The target is the C-terminal domain of a bacterial protein of the iron-containing alcohol dehydrogenase-like family. Its binding site is a largely helical surface, rich in both acidic and basic side chains, that lies beside the end of the chain. The binder is an antibody Fv with a heavy and a light chain, each numbered sequentially rather than by an antibody scheme. Every structure and outcome here is computed, and nothing has been measured.

Target sequence: MFSIPHGVICACLLPHVMEVNVKALQRIGTLEFLSRYDEVARLLTGKPDAGATHGIDWIHDLCNALDVAPLFEFGITEAHFPEMIAGAKRASSMKGNPVELTDEELMEILRKAV

Starting design: VH: EVKLLESGGGLVQPGGSLKLSCAASGFDVGRYYMNWVRQAPGKGLEWIGEIQRYRPSANYTPSLKDKFIISRDNAKNTLYLQMIKVRSEDTALYYCVRRDWELDLFDSWGQGTLVTVSA VL: QAVVTQESALTTSPGETVTLTCRSSTGAVTTINYANWVQEKPDHLFTGLIGGTSNRLPGVPARFSGSLIGDKAALTITGAQTEDEAIYFCALDYGGLWVFGGGTKLTVL

Here is the predicted structure of the unmutated complex.
């Protein structure tokens, strides 16, 4: 794997993971977790009528303000994605994620982050 | 109200260059996936490419990758299509199209701007 | 490059249910293709109808629905109306690369 600080990789992925999770939760119809994204959005934005999309946009704005670089600036290309997905599935177990993502959804996250 | 207005079309000679504009209103162009789609006379739709939200990177139909550059200017809320070394088959109506990420839906279409490539 | 195939033309009558299909040359259409349906009416008026396989754009009549039927994406118009006479395009996402079908001309007589 690359010698990149864990926190930097997480920051690169965060808004894209949130987008893919929201779409997966809508597909499955799990309203509890979608409402939690709405709550997070209200906390982040300070706006009582904020929904999940506003929270995700807030995170995108923060990442831009902090100059968080895309993955390709760390030498990551699509050639690396299969190994990264295999490693993520082993290391993370996806336990903390509100939905189990498919390999294609994980690929989508990486493509958005590059 | 979301609106997309293309401009910059017109008559251009083969081998020439042309830059199309799409003025957006009612939303921030940097927060959406923005697309260019064209329709040649009597033909269907051909997707040219899409620029990412929040980022300058774009994806293109592979056969068109070296012919077009998609960019945007967030301060002007405007999407651009730079056309390079145009040929007669590039004659088409060019549409600016927004894609909503939550619905994954091409939800707003402009009226199109006509590019005619003729000697 | 993937090819997206639609019926070239279909004819229906007011009140009938009609289904348009969208086939991928690469295999079965699934939710990962985020199937889109777009209506073209005269003077190049394009209106988005469906995205993400089944998500209807607010304001689009409920008679339009999107689904997967077998290996294809489908647009079903339940109770077709004369104003539904139009050309319908589908589009499929292939890992960030979109491909439009050739369009289906729907005639409502």
């Amino acid at each position: 794997m690359f010698s990149i600080p864990h926190g930097v990789i997480c920051a690169c992925l965060l808004p894209h993971v949130m987008e893919v999770n929201v779409k997966a939760l809508q597909r499955i119809g799990t309203l509890e977790f979608l409402s939690r994204y709405d709550e997070v959005a209200r906390l982040l934005t300070g706006k009582p009528d904020a929904g999940a999309t506003h929270g995700i946009d807030w995170i995108h704005d923060l990442c831009n303000a902090l100059d968080v670089a895309p993955l390709f600036e760390f030498g990551i290309t699509e050639a690396h994605f299969p190994e990264m997905i295999a490693g993520a599935k082993r290391a993370s177990s996806m336990k903390g994620n509100p939905v189990e993502l498919t390999d294609e959804e994980l690929m989508e996250i990486l493509r958005k982050a590059v | 109200e979301v609106k997309l207005l293309e401009s910059g079309g017109g008559l251009v000679q083969p081998g020439g260059s042309l830059k199309l504009s799409c003025a957006a209103s009612g939303f921030d162009v940097g927060r959406y996936y923005m697309n260019w789609v064209r329709q040649a006379p009597g033909k269907g739709l051909e997707w040219i490419g899409e620029i990412q939200r929040y980022r300058p990177s774009a994806n293109y139909t592979p056969s068109l990758k070296d012919k077009f550059i998609i960019s945007r200017d967030n301060a002007k809320n405007t999407l651009y299509l730079q056309m390079i070394k145009v040929r007669s088959e590039d004659t088409a109506l060019y549409y600016c199209v927004r894609r909503d990420w939550e619905l994954d839906l091409f939800d707003s279409w402009g009226q199109g701007t006509l590019v005619t490539v003729s000697a | 490059q993937a090819v997206v195939t639609q019926e070239s033309a279909l004819t229906t009558s007011p009140g009938e249910t009609v289904t348009l299909t969208c086939r991928s040359s690469t295999g079965a259409v699934t939710t990962i293709n985020y199937a889109n349906w777009v209506q073209e009416k005269p003077d190049h008026l394009f209106t988005g109808l469906i995205g993400g396989t089944s998500n209807r754009l607010p304001g689009v009549p409920a008679r339009f629905s999107g689904s997967l039927i077998g290996d294809k994406a489908a647009l079903t118009i339940t109770g077709a109306q004369t104003e539904d006479e139009a050309i319908y395009f589908c589009a499929l996402d292939y890992g960030g690369l979109w491909v439009f079908g050739g369009g289906t001309k729907l005639t409502v007589l």

In the starting model, heavy R31 forms a salt bridge with target D61, and heavy R53 bridges target E19 and D57. Heavy Y54 hydrogen bonds to target D57 and rests against H60, while heavy R55 lies on target P70. In CDR-H3, heavy W101 covers target E19, K23, T53 and I56, heavy E102 touches target T53, and heavy D104 pairs with target K23. Light I32 and Y34 meet target E104 and E108, respectively. Each mutant is made from the best design so far and compared with it.

Heavy R31K, in CDR-H1, ranks about level with the starting design. The arginine's salt bridge to target D61 gives way to a lysine that only grazes D57 and D61, and heavy E102 loses touch with target T53. A positive charge near these aspartates may be enough without close pairing. Arginine stays.

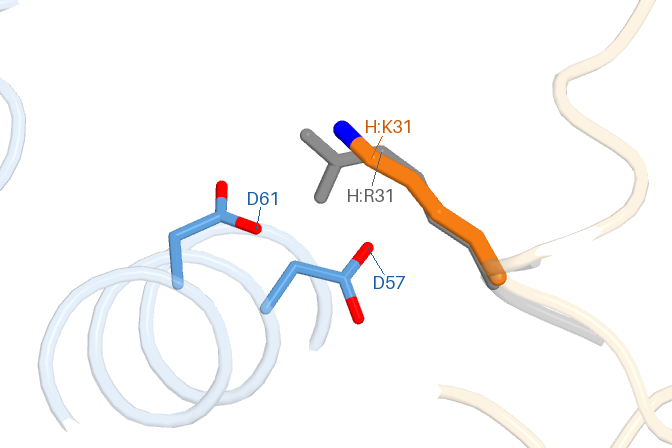
Heavy R31K with the old side chain in gray, the new one in orange and target D57 and D61 in blue. In every panel, a dashed line is a polar contact in that particular model; the description keeps to bonds found in a majority of the models.

Heavy Y33R, in the same loop, ranks worse. The tyrosine makes only glancing contact with target E19 and K112, and with arginine the complex cannot be modelled with confidence. Arginine could in principle pair with E19, but it may bring too much positive charge near target K112 and heavy R53. The edit is dropped.

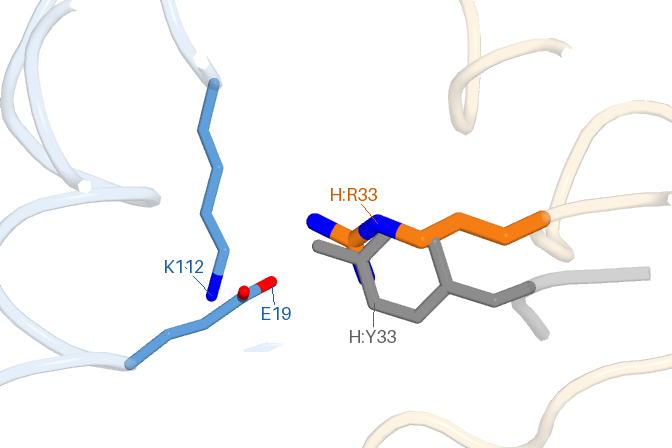
Heavy Y33R beside target E19 and K112.

With heavy Q52D, in CDR-H2, the design ranks worse. The glutamine just brushes target K112, and the aspartate mutant has no dependable binding geometry to inspect. An acid near a lysine looks attractive, yet the shorter, charged side chain apparently fails to replace the neutral amide. Glutamine remains.

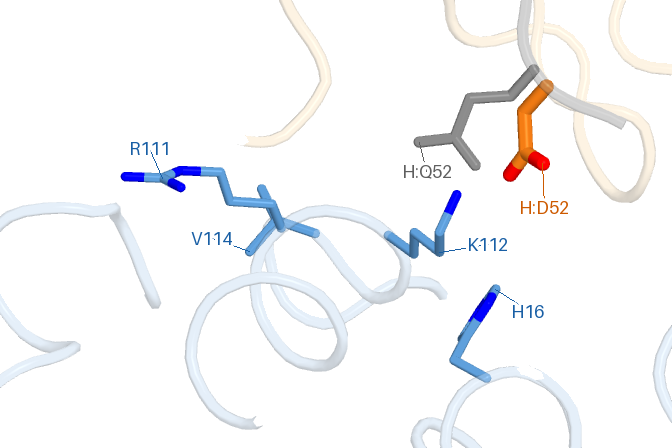
Heavy Q52D with target H16, R111, K112 and V114.

The neighbouring edit, heavy R53Q, ranks far worse and is discarded. The arginine forms salt bridges with target E19 and D57, and without it the prediction settles on no reliable arrangement. Glutamine can donate hydrogen bonds but lacks both the reach and the charge of arginine, which suggests that this link between acidic residues anchors the complex.

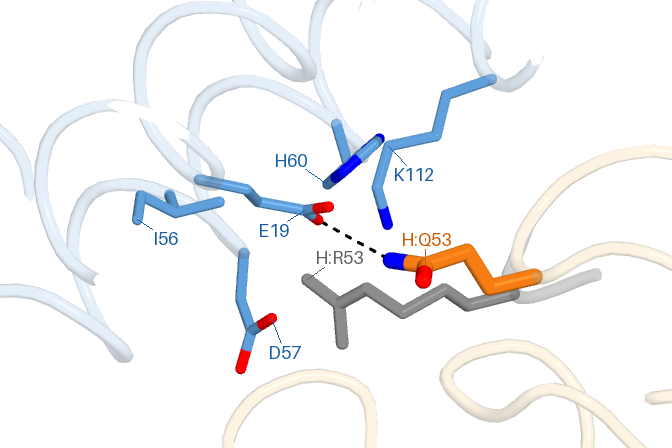
Heavy R53Q among target E19, I56, D57, H60 and K112.

Heavy Y54F ranks better and becomes the best design so far. Removing the hydroxyl ends the hydrogen bond to target D57, but the ring now lies against both D57 and H60, and the residue's backbone hydrogen bonds to target N64. Next door, heavy R55 gains hydrogen bonds to the backbone of target K112 and V114, although heavy E102 slips off target T53. The likely reading is that the ring, freed from placing a hydroxyl, lets CDR-H2 settle more favorably.

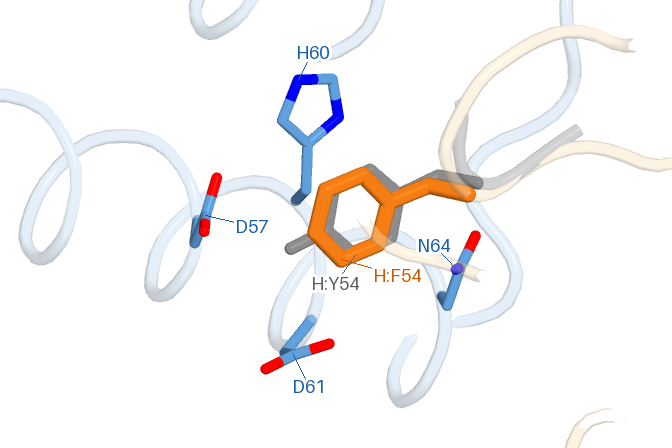
Heavy Y54F with target D57, H60, D61 and N64.

The mutant carrying heavy D104E, in CDR-H3, ranks better and is carried forward. Glutamate keeps the salt bridge to target K23 and, being a methylene longer, also lies against that lysine. Around it, heavy E102 meets target Q26, light T31 meets target R27, and light Y34 gains a hydrogen bond to K23. The new carboxylate comes close to the like charge of target E108, but the closer fit around K23 seems to outweigh any repulsion.

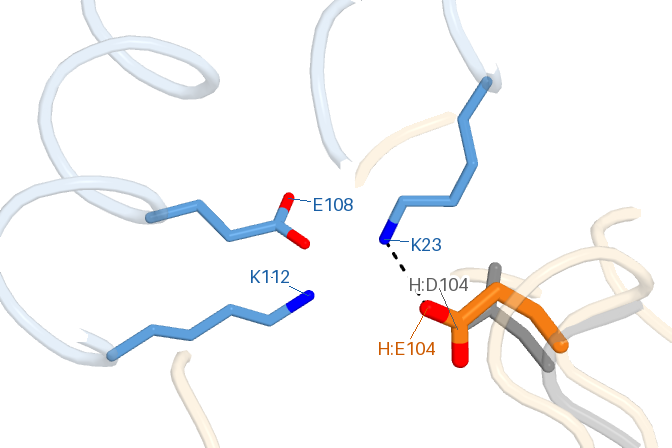
Heavy D104E with target K23, E108 and K112.

Tried on this updated design, heavy Q52D again ranks worse. Here the glutamine hydrogen bonds to the backbone of target K112, whereas aspartate keeps no lasting contact with the target. Heavy F54 loses its bond to target N64 and heavy R55 its bond to the K112 backbone, while heavy R31 gains contact with target D57. Aspartate is shorter and cannot donate a hydrogen bond as an amide does, and the loss appears to unsettle the rest of the loop. Glutamine is retained.

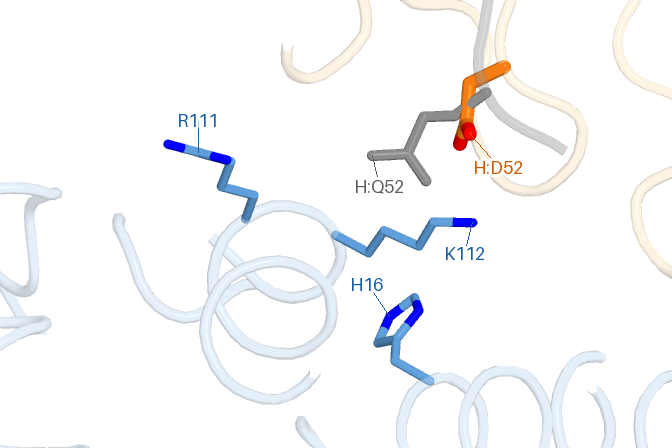
Heavy Q52D with target H16, R111 and K112.

Heavy Y33H ranks better, and this mutant takes over as the best design so far. The tyrosine's faint contacts with target E19 and K112 disappear, and histidine makes no steady ones of its own. The visible gain is at heavy R55, which now lies against target A113 and hydrogen bonds to its backbone. The benefit is probably indirect: a compact, mostly neutral ring may leave room for CDR-H2 in a way that neither tyrosine nor the long, charged arginine does.

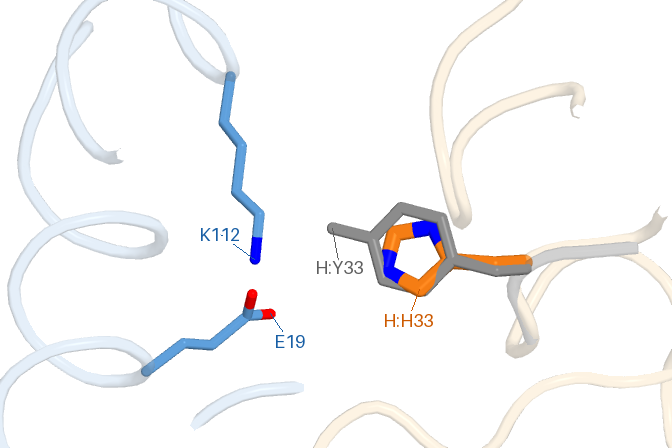
Heavy Y33H near target E19 and K112.

At the centre of CDR-H3, heavy W101Y ranks far worse. Tryptophan spans target E19, V22, K23, T53 and I56, and tyrosine keeps most of these but loses V22. Its backbone hydrogen bonds to target K23, and heavy R55 finds a hydrogen bond to target H16. Against this, heavy Q52 loses its bond to the target K112 backbone, heavy R55 no longer rests on target A113, and heavy E102 loses its bond to target Q26. The broad indole probably both fills this partly nonpolar patch and holds the surrounding loops in register, so tryptophan stays.

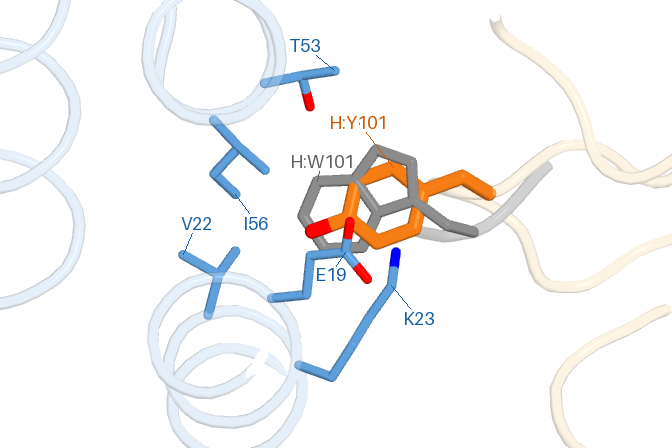
Heavy W101Y against target E19, V22, K23, T53 and I56.

Light G95S, in CDR-L3, leaves the ranking essentially unchanged. Glycine scarcely reaches target R111, while serine rests against it. A small added contact with a flexible side chain at the rim evidently counts for little, and the edit is not kept.

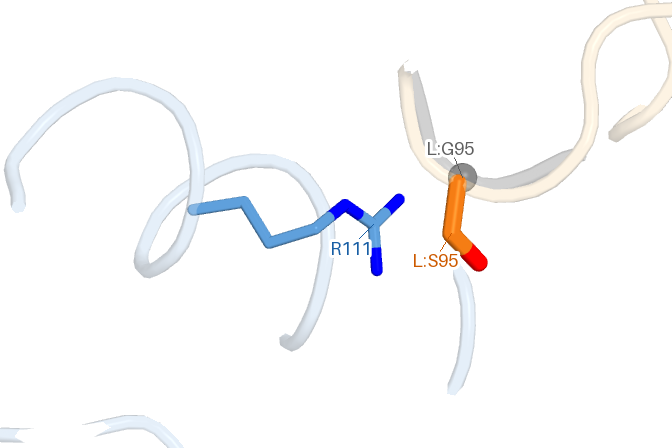
Light G95S beside target R111.

Heavy D100E, in CDR-H3, also ranks about the same and is set aside. Neither acid holds a contact with the target. Heavy E102 picks up target V22 and light I32 picks up target E105, but these shifts bring no clear benefit. The lengthening that helps at heavy position 104 has no partner to reach here.

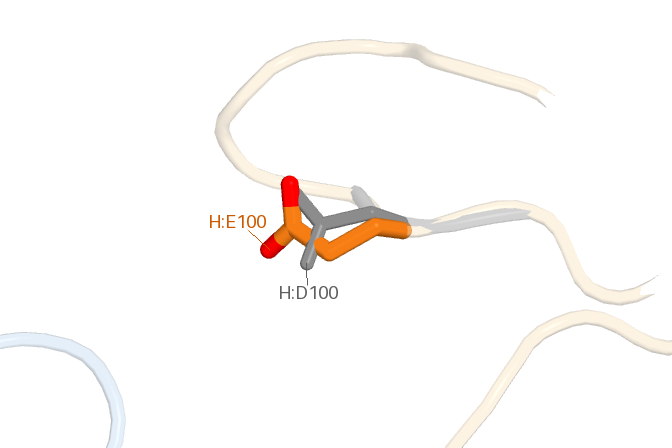
Heavy D100E, with no target residue close enough to be drawn.

Heavy Q52T ranks far worse. By now the glutamine both lies against target K112 and hydrogen bonds to its backbone, and threonine leaves the complex without a trustworthy model. Threonine is neutral, so charge alone cannot account for the losses at this position. Like aspartate, it is shorter than glutamine, which points to reach as the shared problem. The edit is rejected.

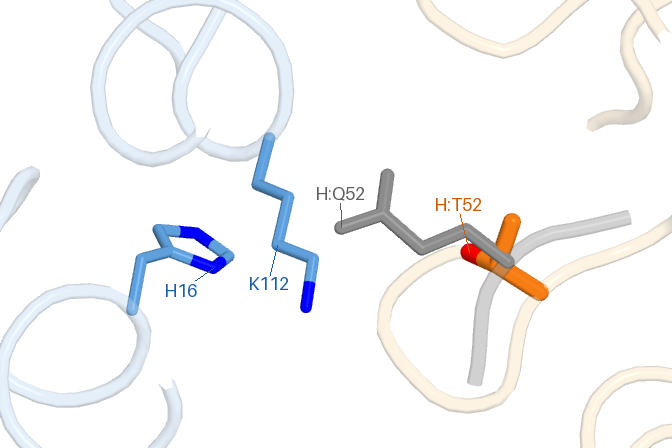
Heavy Q52T with target H16 and K112.

In CDR-L1, light I32S ranks on a par with the best design so far. Serine touches target E104 just as isoleucine does, suggesting that this charged edge of the site has little need of a large nonpolar side chain. With nothing gained, isoleucine is left in place.

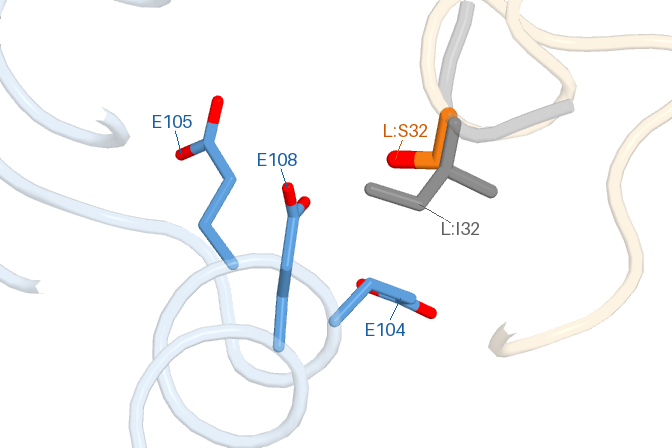
Light I32S with target E104, E105 and E108.

Light I32L ranks worse and is not adopted. Leucine also touches target E104, and the only loss is elsewhere, between heavy E102 and target Q26. Since the smaller serine is tolerated, leucine's different branching may nudge the Fv out of position, though the contacts do not fully explain the result.

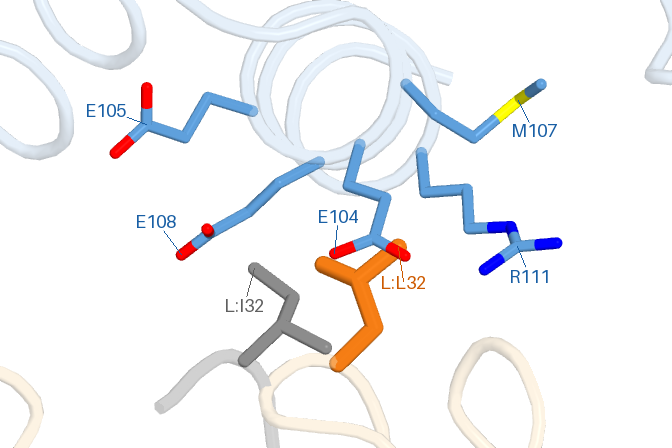
Light I32L with target E104, E105, M107, E108 and R111.

The best design overall carries heavy Y33H, Y54F and D104E with the light chain unchanged. It ranks far better than the starting design, and its interface is predicted with confidence.

Final design: VH: EVKLLESGGGLVQPGGSLKLSCAASGFDVGRYHMNWVRQAPGKGLEWIGEIQRFRPSANYTPSLKDKFIISRDNAKNTLYLQMIKVRSEDTALYYCVRRDWELELFDSWGQGTLVTVSA VL: QAVVTQESALTTSPGETVTLTCRSSTGAVTTINYANWVQEKPDHLFTGLIGGTSNRLPGVPARFSGSLIGDKAALTITGAQTEDEAIYFCALDYGGLWVFGGGTKLTVL

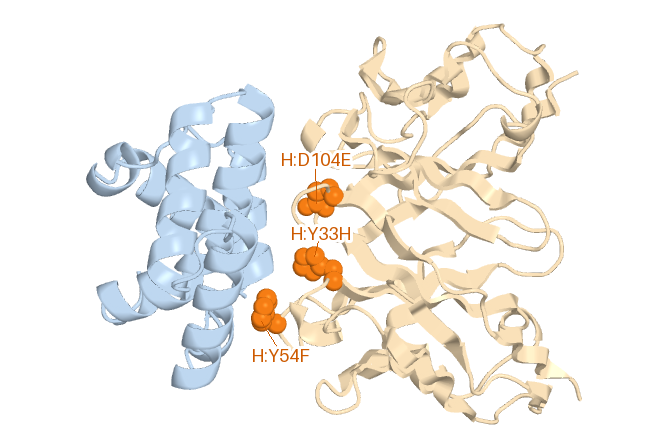
The final complex, with the target in pale blue, the binder in pale orange and the side chains that differ from the start as orange spheres.

Against this target, the predictions favor an interface carried by CDR-H2 and CDR-H3. They call for arginine at heavy 53 between target E19 and D57, and tryptophan at heavy 101 over the patch around target V22 and I56. Heavy 52 needs the reach of glutamine to meet the target K112 backbone, while heavy R55, never varied, holds the backbone at the target's C-terminus. Phenylalanine at heavy 54 suits target D57 and H60, glutamate at heavy 104 suits target K23, and histidine is the preferred residue tried at heavy 33.

The predictions are indifferent to lysine at heavy 31, glutamate at heavy 100 and serine at light 32 or 95. They disfavor shortening heavy 52, removing the charge at heavy 53, shrinking the ring at heavy 101, and placing arginine at heavy 33 or leucine at light 32. The favored edits are modest changes of shape that also bring other binder residues into contact with the target.